The target is coatomer subunit epsilon from Mesangiospermae.

Target sequence: MHRSDYAEKQLRIMQQVDEDHTLTQLANAWLNLAVGGSKIQEAYLIFQDFSEKYQMTGLILNGKAVCYMHKGNFDEAETLLLEALNKDAKDGETLADLVVCCLHLGKPSSRFLSQLKLSHPEHLLVKRMTTAEDSFDRAVQTVA

Starting binder sequence: SSESDEGLSPAEKAARKKRKNAELKKAMLGLIKEVAKISAGSSDPGVATLMFIHMESNFKLLN

Predicted starting complex, target first:
């Protein structure tokens, strides 16, 4: 698609500089996630390769969980995210991922969202929730 | 052709690595911004939001 052309160009630049560099591999995984479909499995394999090369960090656990959520496997994603939360209870990405994952599972997410607001008030998810609340408040006022 | 560290002083090797890392970070930032636009166009807003948050936060951790 035309919208991925610039991103693909940036990835090719990174590959020419150092194809085996962790940033290049991470960029490849993220582009695969954005493209979606059959590319999700390719993204998962990159994060799986990281898990064999490095300590199982929050970055790797979150990345694998995002791949699972793309596939609709929210139970598997929750397991990985709770493991990541155990490693860092205030990590902004883990908390945000859990809010989204729990919403898809129909489980309570309010404690994760509250912790995210406290620890990371500038987080994009917090800002998007605030914007949605403001839009709702405006609509209620115009109805009245 | 690939570049070699042969004949480079420790200071020259460090400078070359720093320039390579800077080039990689610049390209990665451009990639992240474009991927975020692609994700925002997704028909699944929860997944698109998650991908954008994940990519932006991980990139900040690499800085």
């Amino acid at each position: 698609m035309h919208r991925s052309d610039y991103a693909e160009k940036q990835l090719r630049i990174m590959q020419q500089v150092d194809e085996d560099h962790t940033l290049t591999q991470l960029a490849n995984a993220w582009l695969n996630l954005a493209v979606g479909g059959s590319k999700i499995q390719e993204a998962y394999l990159i994060f799986q390769d990281f898990s064999e090369k490095y300590q199982m960090t929050g970055l790797i656990l979150n990345g694998k969980a995002v791949c699972y959520m793309h596939k609709g496997n929210f139970d598997e994603a929750e397991t990985l995210l709770l493991e990541a939360l155990n490693k860092d209870a205030k990590d902004g990405e883990t908390l945000a991922d859990l809010v989204v994952c729990c919403l898809h599972l129909g489980k309570p997410s309010s404690r994760f969202l509250s912790q995210l607001k406290l620890s990371h008030p500038e987080h994009l998810l917090v800002k998007r929730m605030t914007t949605a609340e403001d839009s709702f408040d405006r609509a209620v006022q115009t109805v009245a | 052709s690939s570049e070699s560290d042969e004949g480079l002083s420790p200071a020259e090797k460090a400078a070359r690595k720093k320039r390579k890392n800077a080039e990689l970070k610049k390209a990665m930032l451009g990639l992240i911004k474009e991927v975020a636009k692609i994700s925002a166009g997704s028909s699944d807003p929860g997944v698109a939001t998650l991908m954008f948050i994940h990519m932006e936060s991980n990139f900040k951790l690499l800085n």

Every structure and outcome here comes from a computer prediction, and none from an experiment.

The first candidate changes Val47 to Ile in the binder's second helix, and predicted affinity holds level. Valine rests against the target's His70, while the longer isoleucine also reaches its Met69. Elsewhere, binder Lys20 picks up target Asp18. These additions bring no clear benefit, so the starting design remains the baseline, the best design so far, on which each candidate is built.

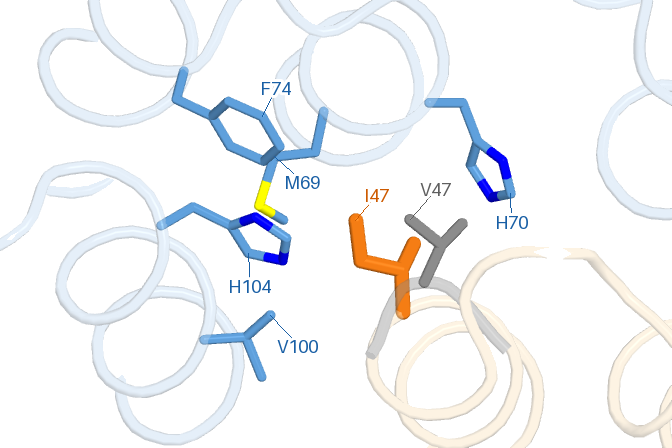
Val47 to Ile, with the old side chain in gray, the new one in orange and target residues, including Met69 and His70, in blue. Dashes in these pictures mark polar contacts in a single prediction; the discussion ignores those that don't recur across predictions.

Changing Ile32 to Leu in the binder's first helix leaves the modelled interface about as good as before. Both isomers lie against the target's Trp30, which seems indifferent to where this side chain branches. Ile32 stays.

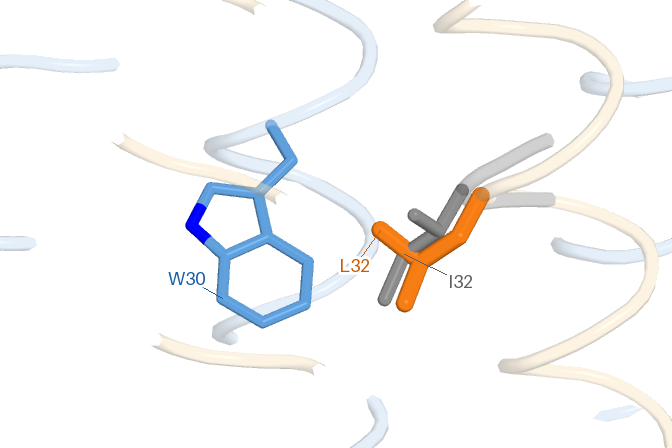
Ile32 to Leu beside target Trp30.

With Ile53 to Met, in the second helix, the binder is about as likely to bind, by the model. Methionine keeps the target's His123 and Leu125 but trades Glu93 and Ala96 for Leu124, and binder His54 loses its contact and hydrogen bond with target Trp30. The flexible chain may simply find an equivalent fit, and the baseline stands.

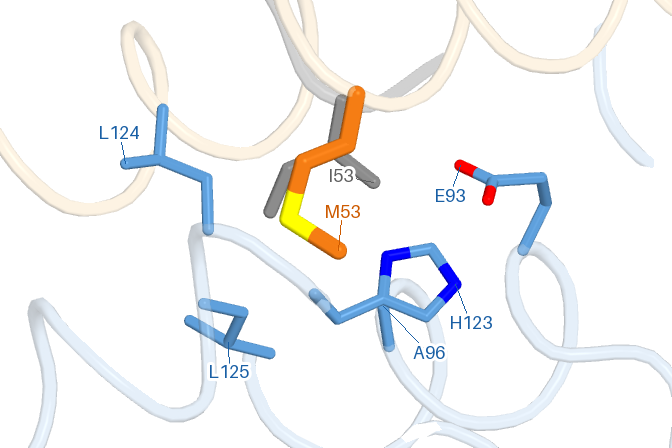
Ile53 to Met among target Glu93, Ala96, His123, Leu124 and Leu125.

Predicted affinity decreases with Leu24 to Glu, in the first helix. Leucine sits against the target's Met14, Val17 and His21. The model cannot place the glutamate variant reliably, so its contacts are unknown, but a likely cost is putting a charge against a largely nonpolar patch. Leu24 is kept.

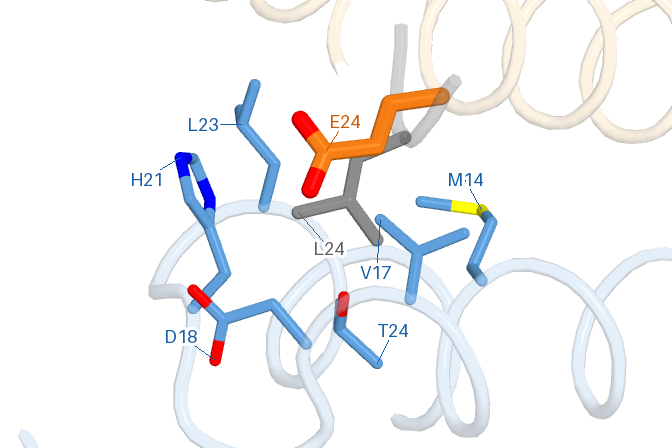
Leu24 to Glu, with target residues including Met14, Val17 and His21.

Phe59 to Tyr, in the second helix, makes no real difference to predicted affinity. Either ring only grazes the target's Trp30, so the added hydroxyl probably has little to act on. The replacement is set aside.

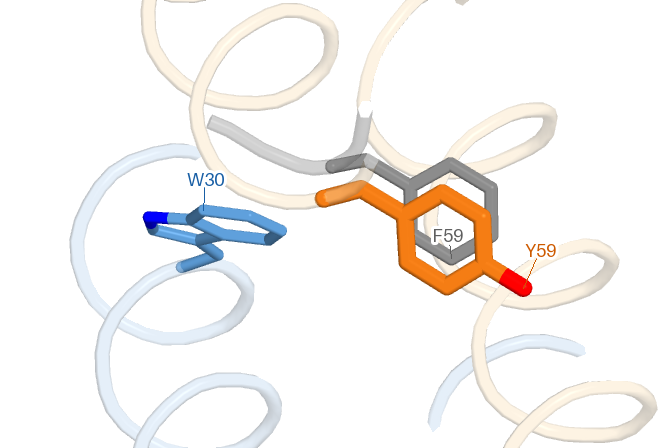
Phe59 to Tyr near target Trp30.

The modelled interface neither improves nor deteriorates with Met28 to Leu, in the first helix. Methionine spans the target's Met14, Leu23, Leu26, Ala27 and Trp30, and the shorter leucine lets go of Leu23 and Leu26. That extra reach appears dispensable while a hydrophobic group still fills the site. The baseline retains methionine.

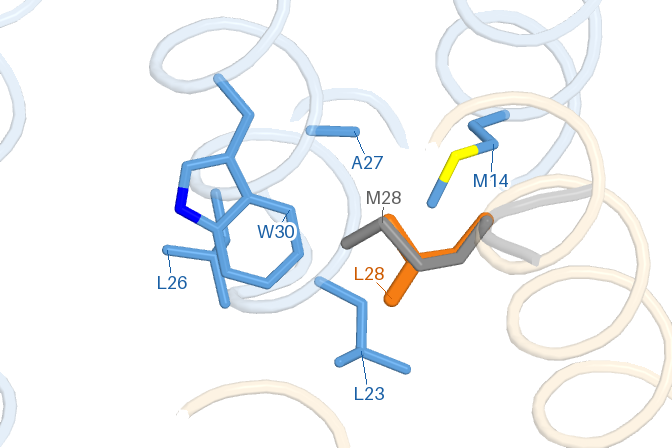
Met28 to Leu with target Met14, Leu23, Leu26, Ala27 and Trp30.

Thr49 to Trp, in the second helix, is predicted to leave the complex about equally stable. Threonine forms a hydrogen bond with the target's Arg128; tryptophan gives up the bond and leans on both Arg128 and Leu124. Binder Met28 also slips off target Leu23. The broad ring may repay these losses without exceeding them, and it is not adopted.

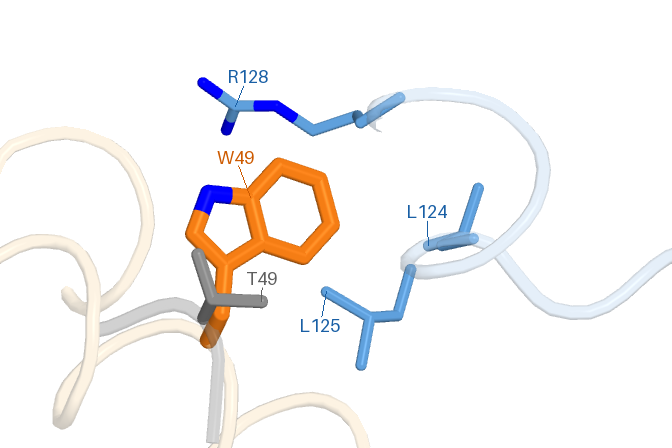
Thr49 to Trp near target Leu124, Leu125 and Arg128.

With Met51 to Ile, in the second helix, predicted affinity increases greatly. Methionine touches the target's Leu33, Ala34 and His70, whereas isoleucine exchanges His70 for Trp30. A compact, branched side chain has less freedom to lose on binding and may suit this hydrophobic site better.

The effects also spread. Binder Asp44 gains a hydrogen bond to target His104, and binder Leu31 and Leu50 meet target Leu31 and Ala96, respectively. Meanwhile, binder Asn21 loses its hydrogen bond to target His21, and binder Met28 leaves target Leu26 and Trp30. The gain may therefore reflect a wider resettling of the helices. This candidate becomes the baseline.

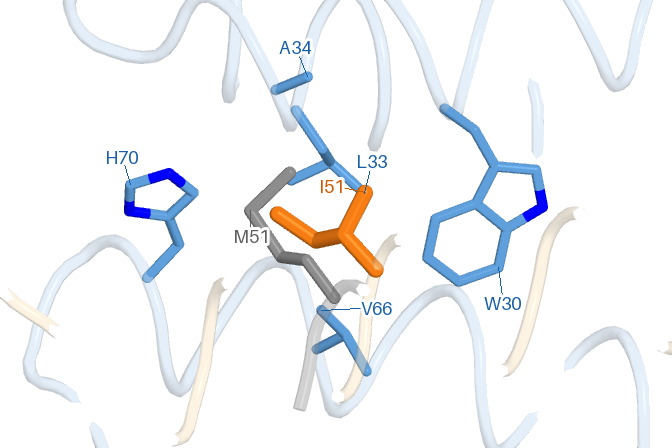
Met51 to Ile among target Trp30, Leu33, Ala34, Val66 and His70.

Changing Val47 to Leu on this baseline improves the modelled interface. Leucine adds the target's Met69 to valine's contact with His70. Binder Ile51 now reaches target His70 too, and binder Ser57 forms a hydrogen bond with target Glu93, although binder Val35 leaves target Ala34. Isoleucine at position 47 also reaches Met69, without benefit, so that contact alone is an unlikely explanation. Leucine's shape may matter, or the presence of Ile51, which the earlier candidate lacks. Leu47 is carried forward with Ile51.

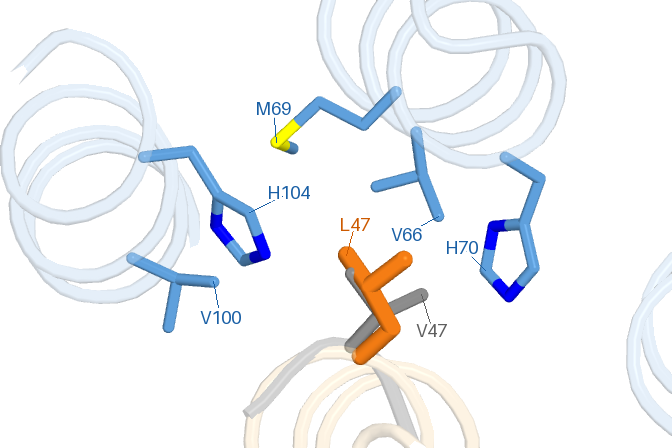
Val47 to Leu, with target residues including Met69, His70 and Val100.

Leu50 to Ser, in the second helix, is predicted to destabilize the complex severely. Leucine fills the space between the target's Met69, Ala96, Asp97 and Val100. Serine abandons these for a hydrogen bond to target His70, and contacts shift along the binder's first helix. A small polar group apparently cannot make up for so much lost nonpolar surface, so Leu50 remains.

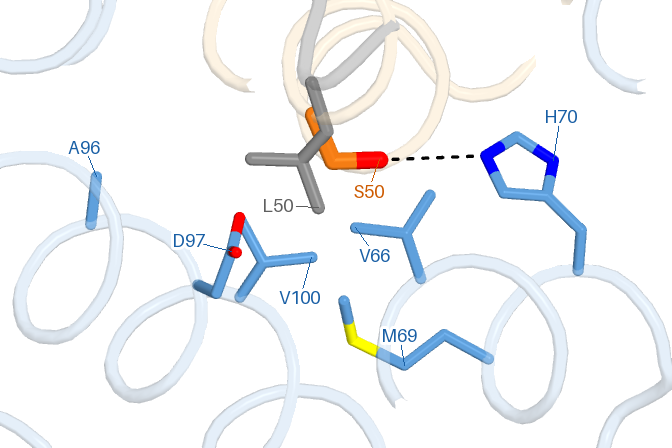
Leu50 to Ser amid target Val66, Met69, His70, Ala96, Asp97 and Val100.

Asn21 to Lys, in the first helix, has little effect on predicted affinity. In this baseline the asparagine only brushes the target's His21, and lysine finds no lasting partner. There seems to be little at stake here, and the baseline is unchanged.

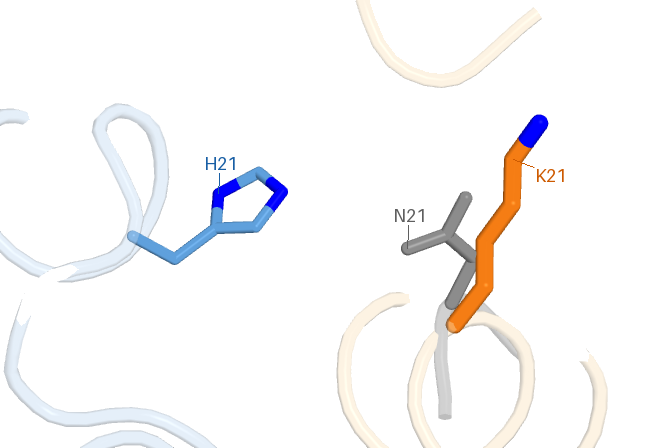
Asn21 to Lys near target His21.

His54 to Arg, in the second helix, makes the design far less likely to bind, by the model. Histidine nestles among the target's Trp30, Asn62, Glu93 and Asp97, with a hydrogen bond to Asp97. Arginine keeps Trp30 and forms salt bridges with Glu93 and Asp97, but loses Asn62. Nearby, binder Leu50 parts from target Met69, while binder Thr49 gains target Leu125. Pairing charges carries the cost of stripping away their water, and the compact ring probably fits where the long chain does not. His54 stays.

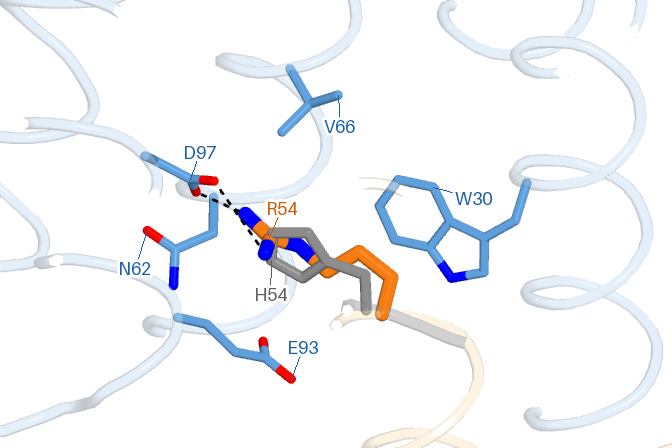
His54 to Arg among target Trp30, Asn62, Val66, Glu93 and Asp97.

Phe59 to Leu is predicted to stabilize the complex. Both side chains make only glancing contact with the target's Leu23, so the local contacts do not explain the result. Farther away, binder Val35 regains target Ala34, which may point to an indirect effect on how the helices sit. Leu59 joins Leu47 and Ile51 in the baseline.

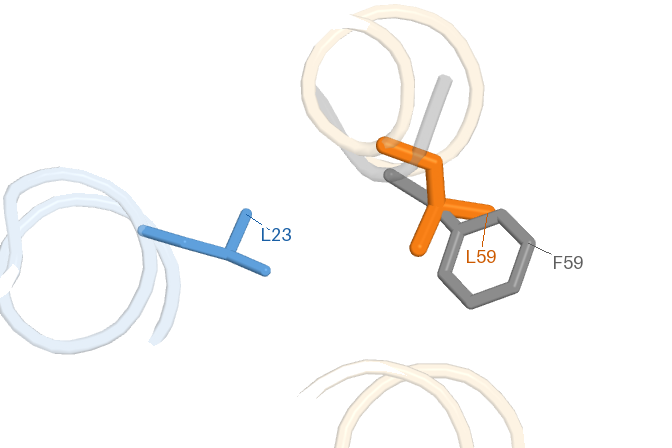
Phe59 to Leu near target Leu23.

Predicted affinity is essentially unmoved by Leu8 to Gly, in a binder loop. Neither residue holds a contact with the target, which is probably why so different a residue is tolerated. Binder Ile38 loses target Arg3 at no evident cost, and the baseline keeps Leu8.

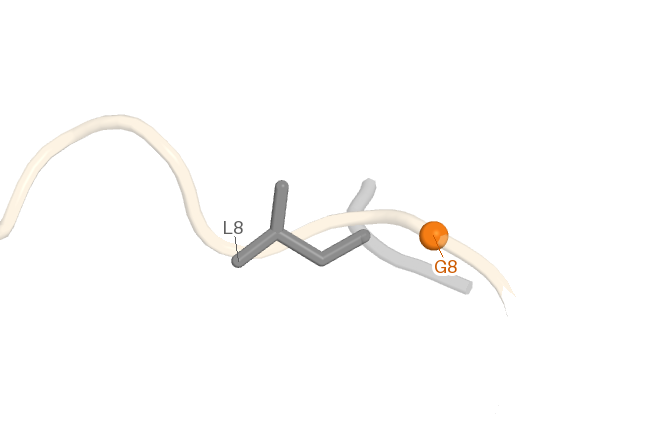
Leu8 to Gly, with no target residue close enough to be shown.

Ala27 to Ser, in the binder's first helix, leaves the modelled interface on a par with the baseline. Alanine touches the target's Ile13 and Met14, and serine only Met14. Being nearly as small, serine seems to fit without adding anything, and it is not carried forward.

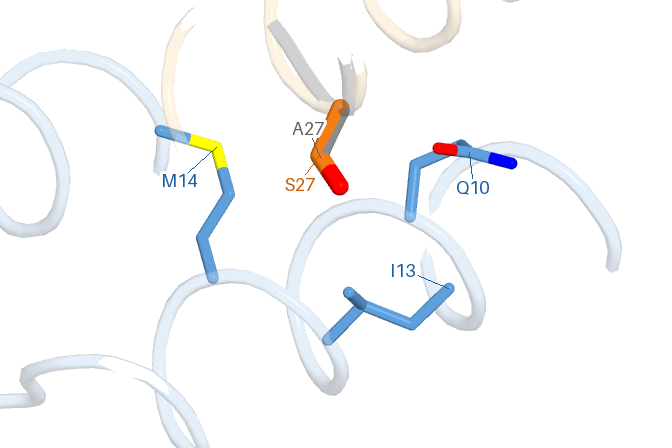
Binder Ala27 to Ser beside target Gln10, Ile13 and Met14.

With Leu31 to His, in the binder's first helix, the modelled interface deteriorates sharply. Both residues contact the target's Ala7, Gln10, Ala27 and Leu31, and histidine adds hydrogen bonds to the backbone of target Ala7 and Ala27. Other contacts rearrange: binder Met28 and Ile32 gain target Trp30, for example, while binder Val35 and Leu50 lose target Ala34 and Ala96, respectively. Burying a polar ring in this mostly nonpolar site likely costs more than the new bonds return. The binder keeps its leucine.

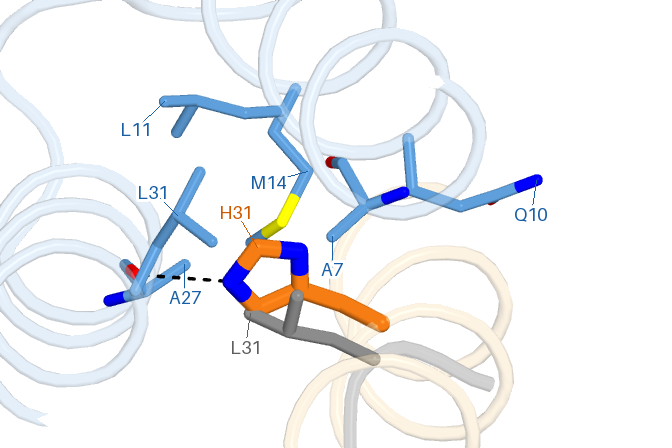
Binder Leu31 to His among target Ala7, Gln10, Leu11, Met14, Ala27 and Leu31.

The best design overall combines Val47 to Leu, Met51 to Ile and Phe59 to Leu. Its predicted affinity is far above that of the start, and its interface is modelled with confidence.

Final binder sequence: SSESDEGLSPAEKAARKKRKNAELKKAMLGLIKEVAKISAGSSDPGLATLIFIHMESNLKLLN

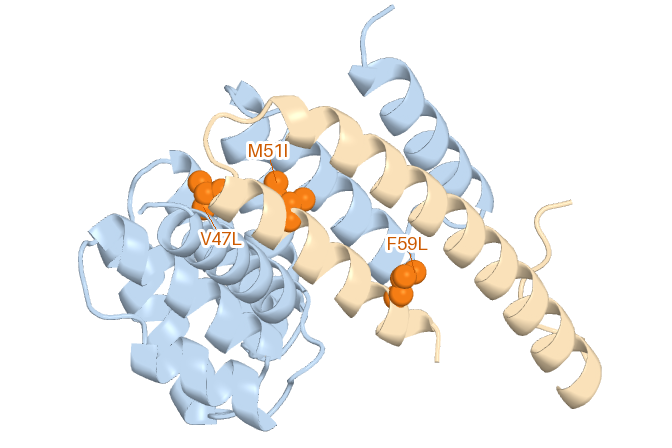
The whole final complex, with the target in pale blue, the binder in pale orange and the side chains that differ from the start as orange spheres.

For this target, the predictions favor a binder whose two helices present a closely fitted, mostly hydrophobic face. On the first helix, they favor Leu24 against target Met14 and Val17, and Leu31 against target Ala7, Ala27 and Leu31, supported by methionine or leucine at binder position 28. On the second, they favor Leu47 beside target Met69 and His70, Leu50 against target Met69, Ala96 and Val100, and the branched Ile51 against target Trp30, Leu33 and Ala34. Binder His54 supplies a compact polar ring that bonds to target Asp97, and leucine is preferred to phenylalanine at binder position 59, for reasons that remain unclear.

Binder positions 8, 21, 27, 32, 49 and 53 tolerate the replacements tried without gaining from them. The predictions argue against charged or polar side chains in place of the binder's leucines at 24, 31 and 50, and against arginine at 54, even where such a change offers new hydrogen bonds or salt bridges.